Researcher: The target is a signal transduction histidine kinase from Pseudomonadota, possibly a single domain of it: MRNGLRALATAVALTLAAPAAAEEPSATVDEVIAKVLEAAKFLHDKGQAGFSDFNNSARWVWKDSYVFVFSCRDDRMIAHPLRPDLVGRPILQMEDEKGTMLFQDLCAAGEGAGGGWVEYWWPRPGEAKASRKISYTQSTQVSFQPDVRVAAGIYDDSMTVEQLDARAERAVMPQKDAP

The starting nanobody, numbered sequentially along its chain, is: QVQLVESGGGLVQAGDSLRLSCAASGRDSDYLAMGWFRQALGKEREFVAVIIRASGRTYYTDSVKGRFTISRDNAKNTVYLQMNSLKPEDTAVYYCARVGGFIVLSGDDEADYDYWGQGTQVTVSS

The two are predicted to dock like this:
């Protein structure tokens, strides 16, 4: 009886009754920003002890989206709830089917105070074929782990990275400093 | 399904050149990268070179940099390995292989390749 109700990715196919609204079609841009900011704070507060949550906890997986964690300086995937085979592997040379060096782009986008969005090709949960994915990423400080990024994405083909970056800046600005 | 057929191996002298070919045949399926590996007698199979289909980027193991060049001809569905300044240490069976799936990791891990050729022998005498 392992992981029954907690195995969102794996148990979705095996339970008897489907709850209403349990399978929302798509994560929204605002949900992704909020979840990434929540994850960045969680890791900052928890330190390295928090990394395993992103491999195991349903908190960081919702709808068709999930938080993943990597280190740009160490060139490593730290956590990925759907791809445990990638955890610990180098990331900076990864290329998608369009030739995008997606983790170099994610590392660059995460350098700014407001984070950033990156477009690349990656499978939806449960699918083998890649689709257009756009991911939001933020840096977070974690003791003794350099250059940690948290990220999550959506499979939306209607918005540009520029539009999404403007939206992220508004979401992360302090309330008292904004006009 | 895909079949990979290597050709161009043989016996040569140190300092010579050879060009290996890897022709993909059968039902075409998209590939992300094509690589060359080699296995010398009594040794583990090792990475030699890879070319990424989409970007055209290439990567080489250190011992062949500057001497070997991987290239492709997409119209012929063929990948080549031009081997110049051959040394006795290059003696091996050379295999071509294909990366499928959705992402090319580093290209140097044979576990990431899903189809392999039969191999072609290259022997470099001094």
């Amino acid at each position: 009886m392992r992981n029954g109700l907690r195995a969102l990715a794996t148990a979705v196919a095996l339970t008897l009754a489907a709850p209403a609204a349990a399978e929302e079609p798509s994560a929204t841009v605002d949900e992704v920003i909020a979840k990434v900011l929540e994850a960045a704070k969680f890791l900052h507060d928890k330190g390295q002890a928090g990394f395993s949550d992103f491999n195991n906890s349903a908190r960081w997986v919702w709808k068709d989206s999930y938080v993943f964690v990597f280190s740009c300086r160490d060139d490593r995937m730290i956590a990925h709830p759907l791809r445990p085979d990638l955890v610990g592997r180098p990331i900076l040379q990864m290329e998608d089917e369009k030739g995008t060096m997606l983790f170099q782009d994610l590392c660059a986008a995460g350098e700014g105070a407001g984070g950033g969005w990156v477009e690349y090709w990656w499978p939806r949960p449960g699918e083998a074929k890649a689709s257009r994915k756009i991911s939001y990423t933020q840096s977070t400080q974690v003791s003794f782990q350099p250059d940690v990024r948290v990220a999550a994405g959506i499979y939306d083909d209607s918005m540009t990275v520029e539009q999404l970056d403007a939206r992220a800046e508004r979401a992360v600005m302090p309330q008292k400093d904004a006009p | 399904q895909v079949q990979l057929v290597e050709s161009g191996g043989g016996l040569v002298q140190a300092g010579d050149s050879l060009r290996l070919s890897c022709a993909a045949s059968g039902r075409d399926s998209d590939y992300l990268a094509m690589g060359w590996f080699r296995q010398a007698l009594g040794k583990e199979r090792e990475f030699v070179a890879v070319i990424i289909r989409a970007s055209g980027r290439t990567y080489y193991t250190d011992s062949v940099k500057g001497r070997f060049t991987i290239s492709r001809d997409n119209a012929k569905n063929t990948v080549y390995l031009q081997m110049n300044s051959l040394k006795p240490e290059d003696t091996a069976v050379y295999y071509c292989a294909r990366v499928g799936g959705f992402i090319v990791l580093s290209g140097d891990d044979e576990a990431d390749y899903d189809y392999w050729g039969q191999g072609t022998q290259v022997t470099v005498s001094s």

Modeller: All the structures and binding effects here are computed, not measured.

Researcher: The first candidate is Phe102→Tyr in CDR3, where phenylalanine rests against the target's Arg83, Trp122 and Pro123. With only that difference, would predicted binding stay the same?

Modeller: No, it would increase, making this the incumbent. Tyrosine keeps the Trp122 and Pro123 contacts, hydrogen-bonds to Arg83 and pairs its backbone with that of the target's Glu97. Those bonds may help, but neighbouring Ile103 also rearranges its contacts, so the cause is uncertain.

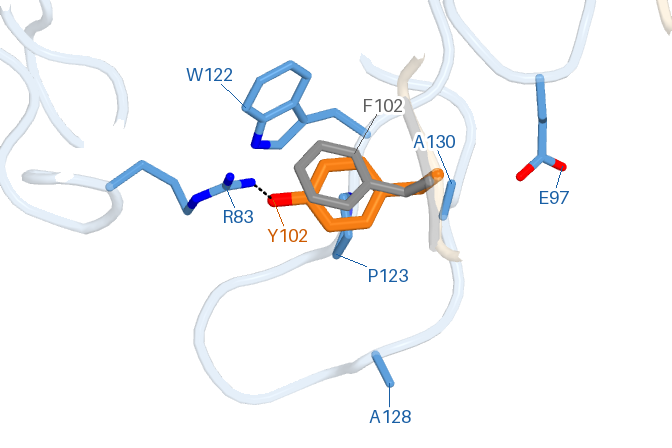
Phe102→Tyr near Arg83, Glu97, Trp122 and Pro123, with the old side chain gray, the new one orange and target residues blue. The close-ups each come from a single predicted structure, whose polar contacts are dashed; some don't hold up in repeat predictions, and the text doesn't count them.

Researcher: Ala54 in CDR2 touches the target's Lys98. Tell me if Ala54→Gly compromises predicted binding.

Modeller: Yes, severely. No reliable bound arrangement emerges, so any explanation is tentative. Glycine removes the methyl group and makes the backbone more flexible, and either could unsettle the loop.

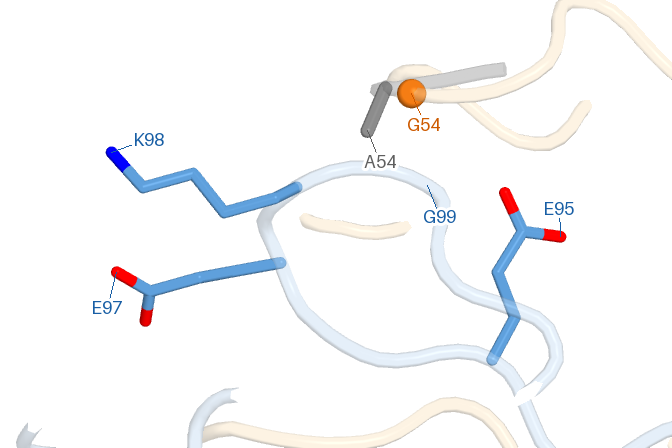
Ala54→Gly with the target's Glu95, Glu97, Lys98 and Gly99.

Researcher: Ile103 in CDR3 sits against the target's Leu86, Met94 and Trp122. Does Ile103→Tyr strengthen or weaken the modelled complex?

Modeller: Neither, so the incumbent stays. Tyrosine retains all three contacts and also lies against the target's Arg83, hydrogen-bonding to it. This hydrophobic patch appears to have room for a ring, but the added bond brings no clear benefit.

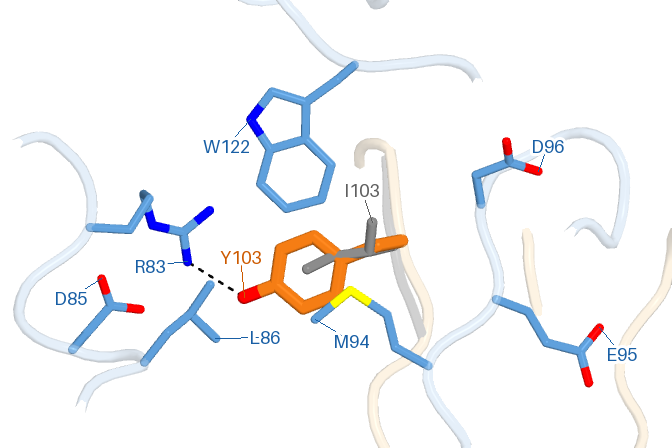
Ile103→Tyr with the target's Arg83, Leu86, Met94 and Trp122.

Researcher: If Ile103→Asp, on that same patch, were the only change, would computed binding hold steady?

Modeller: No, it would fall sharply. Aspartate forms a salt bridge with the target's Arg83 and still touches Met94, but Leu86 and Trp122 are lost and the nanobody shifts position. The ion pair probably cannot repay the cost of putting a charge against a greasy surface.

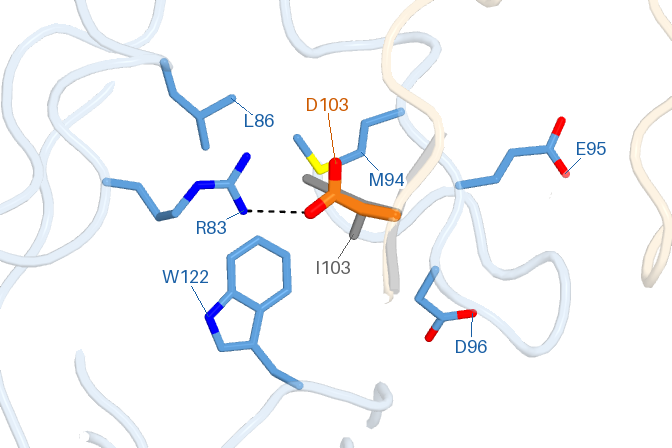
Ile103→Asp with the target's Arg83, Leu86, Met94 and Trp122.

Researcher: Val104 in CDR3 makes a backbone-to-backbone hydrogen bond with the target's Glu95. Is Val104→Leu expected to compromise binding?

Modeller: Yes, badly, and the prediction settles on no dependable placement. Valine branches close to the backbone and favors an extended conformation, so it may shape this stretch in a way that longer leucine cannot.

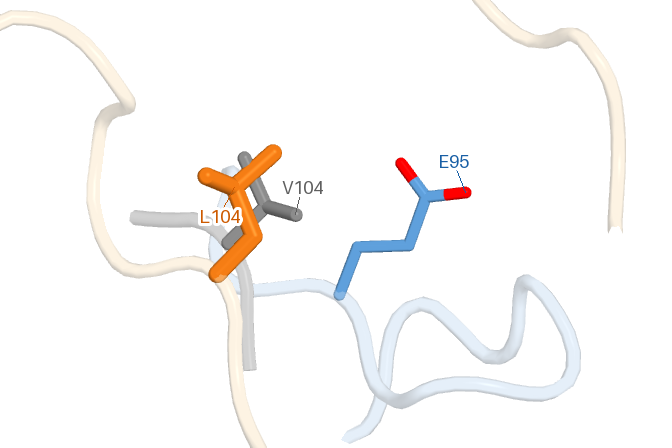
Val104→Leu with the target's Glu95.

Researcher: Ile52 in CDR2 also leans on the target's Glu95. Does Ile52→Arg make the predicted complex stronger or weaker?

Modeller: Stronger, and it joins Tyr102 in the incumbent. Arginine still lies along Glu95, but adds a salt bridge to it and a hydrogen bond to the backbone of the target's Gln93. The binder's Arg57 gives up its packing against Glu95. A long, positively charged side chain plausibly suits this acidic spot better than a hydrocarbon does.

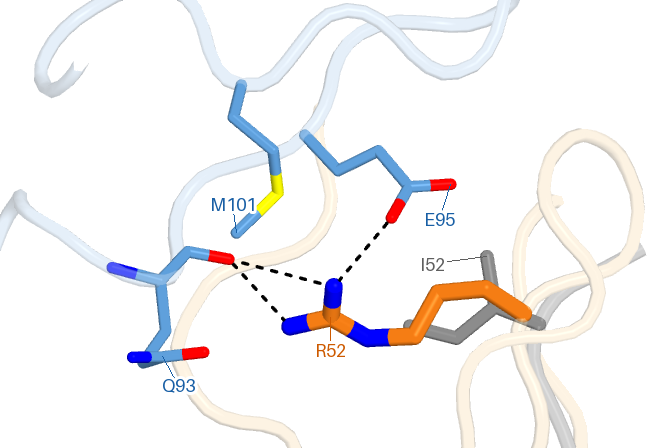
Ile52→Arg with the target's Gln93, Glu95 and Met101.

Researcher: Leu105 in CDR3 contacts the target's Leu86 and Met94. Would Leu105→Phe alone leave modelled binding unchanged?

Modeller: Yes, essentially, so leucine stays. The ring keeps both contacts and reaches the target's Arg89, while the binder's Asp109 loses its salt bridge to that arginine and Ile103 shifts its contacts. Gains and losses may cancel.

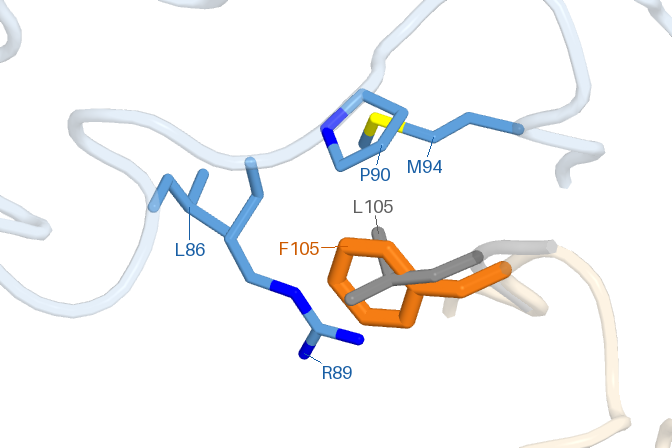
Leu105→Phe with the target's Leu86, Arg89, Pro90 and Met94.

Researcher: Ala54 still touches the target's Lys98. With Arg52 now present, tell me whether Ala54→Gly harms computed binding.

Modeller: It does, plainly, though less than before. Glycine only grazes the target's Glu95, Glu97, Lys98 and Gly99. That supports the idea that alanine supplies a small, useful contact or steadies the loop.

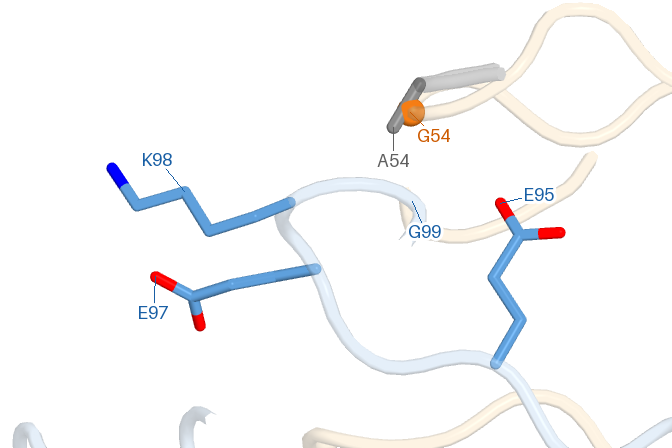
Ala54→Gly in the Arg52 background, with the target's Glu95, Glu97, Lys98 and Gly99.

Researcher: Back to Ile103, against the target's Leu86, Met94 and Trp122. Is Ile103→Val predicted to strengthen or weaken the complex?

Modeller: It does neither, and isoleucine is retained. Valine no longer reaches Leu86 but holds Met94 and Trp122. Covering those two with an uncharged side chain seems enough to maintain the interaction.

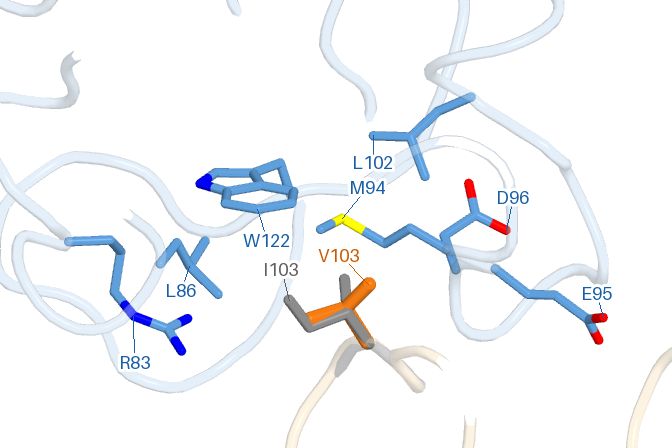
Ile103→Val with the target's Leu86, Met94 and Trp122.

Researcher: Leu32 in CDR1 touches the target's Glu97, and Val104 has its backbone bond to Glu95. With Leu32→His + Val104→Trp, would predicted binding remain the same?

Modeller: No, it would drop steeply. Histidine hardly reaches Glu97. Tryptophan keeps the backbone bond and adds contacts with the target's Met94, Asp96 and Trp122, but the binder's Tyr102 loses Arg83 and Trp122 and meets Ala128 and Lys129 instead. The bulky ring may displace its own loop, although neither substitution can be blamed separately.

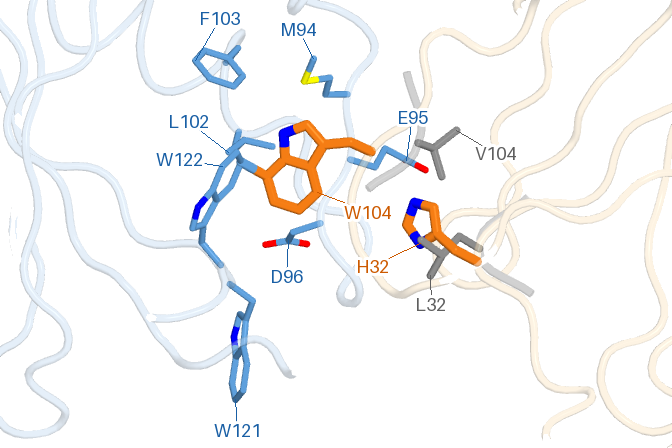
Leu32→His + Val104→Trp with the target's Met94, Glu95, Asp96 and Trp122.

Researcher: Ser55 in CDR2 hydrogen-bonds to the target's Glu95 through both its side chain and its backbone. Does Ser55→Asn compromise binding in the prediction?

Modeller: Yes, it is weaker. Asparagine makes a side-chain bond to Glu95, but the backbone bond disappears. Serine's short reach probably lets the loop come close enough for both.

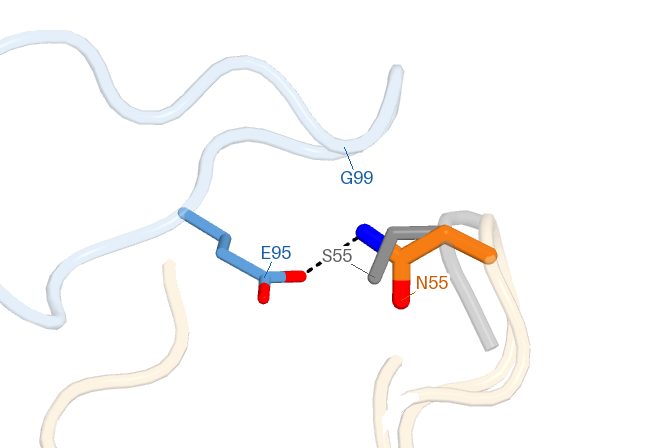
Ser55→Asn with the target's Glu95 and Gly99.

Researcher: What about Ala54→Tyr, where alanine meets the target's Lys98? Does the computed complex strengthen or weaken?

Modeller: It weakens. Tyrosine touches the target's Glu97 as well as Lys98, so the contacts alone don't explain the loss. Given the glycine results, this position seems to prefer a side chain that is present but small.

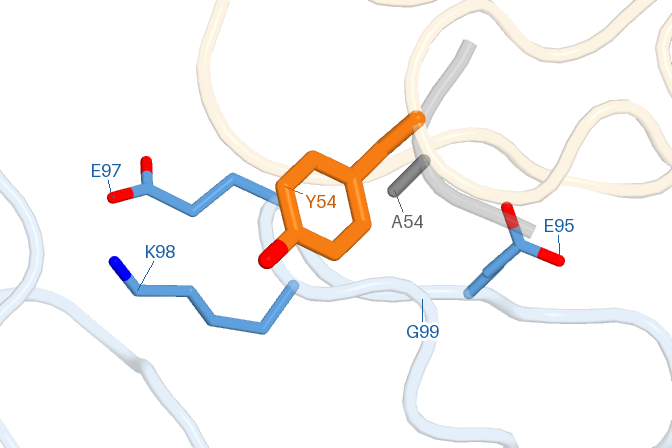
Ala54→Tyr with the target's Glu97 and Lys98.

Researcher: In CDR3, Gly100 has no lasting target contact, while Ile103 covers the target's Leu86, Met94 and Trp122. Would Gly100→Ser + Ile103→Phe leave expected binding where it is?

Modeller: No, it would rise, and both substitutions enter the incumbent. Phenylalanine covers those three residues plus Arg83, and the binder's Leu105 now touches the target's Arg89. Ser100 still makes no persistent contact. The ring may fill the patch better, or serine may stiffen the loop. Tyrosine reached the same residues without a gain, and neither substitution appears alone, so the credit stays with the pair.

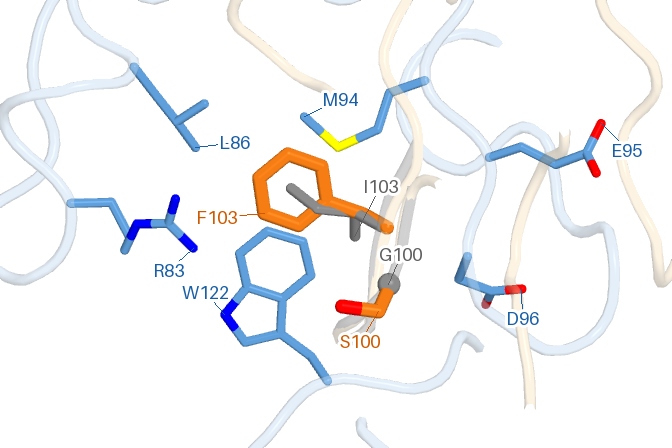
Gly100→Ser + Ile103→Phe with the target's Arg83, Leu86, Met94 and Trp122.

Researcher: Tyr102 bonds to the target's Arg83 and the Glu97 backbone, and rests on Trp122 and Pro123. Tell me if Tyr102→Ala compromises modelled binding.

Modeller: No, binding is intact, though with no gain tyrosine stays. Alanine keeps the backbone bond and the Pro123 contact while losing Arg83 and Trp122. The binder's Phe103 touches both of those in the incumbent, which may make the tyrosine ring dispensable.

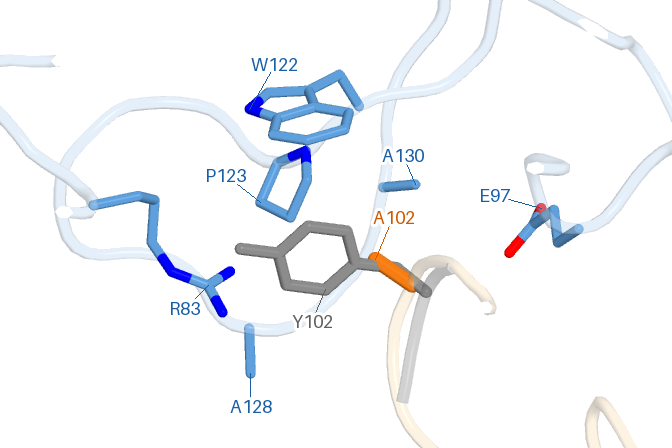
Tyr102→Ala with the target's Arg83, Glu97, Trp122 and Pro123.

Researcher: Leu32 lies against the target's Glu97. Does Leu32→Asp strengthen or weaken the predicted complex?

Modeller: It weakens it greatly. Aspartate finds no stable contact, and the binder's Leu105 loses the target's Arg89. Repulsion from Glu97 is plausible, as is the loss of leucine's packing, which the histidine candidate also largely lacked.

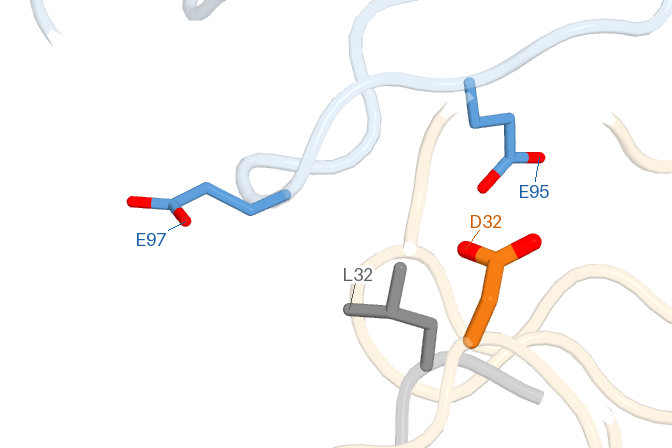
Leu32→Asp with the target's Glu95 and Glu97.

Researcher: Tyr102 meets the target's Arg83, Glu97, Trp122 and Pro123, and Leu105 meets Leu86, Arg89 and Met94. If Tyr102→Ala + Leu105→Ile were the only differences, would computed binding be the same?

Modeller: Yes, about the same, so the incumbent stands. Ala102 keeps only Pro123, this time losing the Glu97 backbone bond too. Ile105 holds leucine's contacts and adds the target's Pro90 and a backbone bond with Met94. That may compensate, or the lost bond may matter little here.

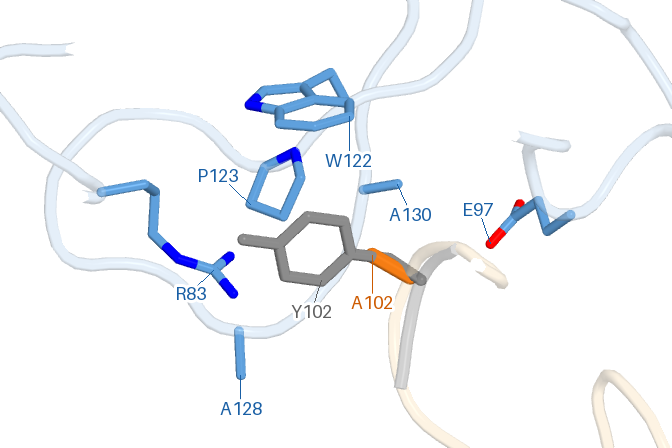
The Tyr102→Ala site of the paired substitution, with the target's Arg83, Glu97, Trp122 and Pro123.

Researcher: Asp109 in CDR3 forms a salt bridge with the target's Arg89. Is Asp109→Glu predicted to compromise binding?

Modeller: No, it holds up, without improving on aspartate. Glutamate only brushes Arg89, so this bridge seems to contribute little, perhaps because the binder's Asp112 also pairs with that arginine.

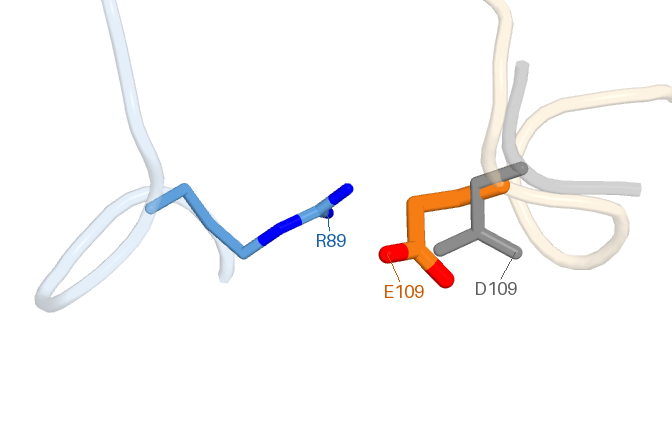
Asp109→Glu with the target's Arg89.

Researcher: Which design is best overall?

Modeller: The one carrying Ile52→Arg + Gly100→Ser + Phe102→Tyr + Ile103→Phe. It is predicted to bind far better than the starting nanobody, with a confidently modelled interface: QVQLVESGGGLVQAGDSLRLSCAASGRDSDYLAMGWFRQALGKEREFVAVIRRASGRTYYTDSVKGRFTISRDNAKNTVYLQMNSLKPEDTAVYYCARVSGYFVLSGDDEADYDYWGQGTQVTVSS

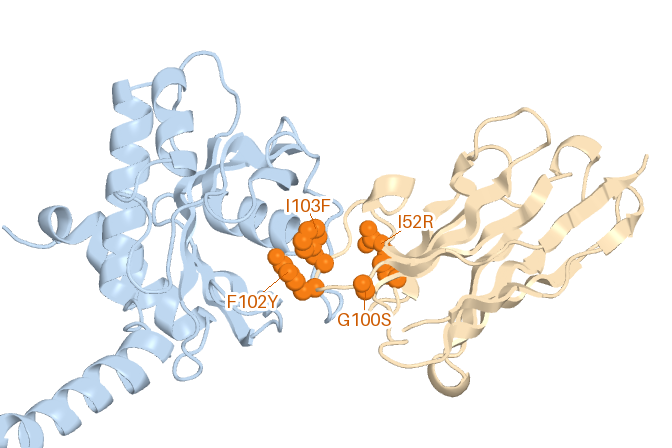
The final complex, with the target pale blue, the binder pale orange and side chains that differ from the start as orange spheres.

Researcher: So what does this target want from a binder?

Modeller: The predictions favor a polar grip on the target's Glu95 beside hydrophobic cover for Leu86, Met94 and Trp122. The binder's Arg52 and Arg57 supply salt bridges to Glu95, the short Ser55 hydrogen-bonds to it, and Val104 pairs with its backbone. Alanine suits position 54 against the target's Lys98, and leucine suits position 32 against Glu97.

On the hydrophobic patch, position 103 wants an uncharged side chain with a nonpolar surface, and does best as phenylalanine together with Ser100. Position 105 accepts leucine or phenylalanine, and isoleucine alongside Ala102. Tyrosine at 102 helps early but can give way to alanine once Ser100 and Phe103 are present. Asp109 and Asp112 meet the target's Arg89, though the bridge from 109 appears optional.

The predictions argue against aspartate at 32 or 103, glycine or tyrosine at 54, asparagine at 55 and, more tentatively, larger side chains at 104. An extra contact is not enough by itself, since several candidates gain one and are still expected to bind no better, or much worse.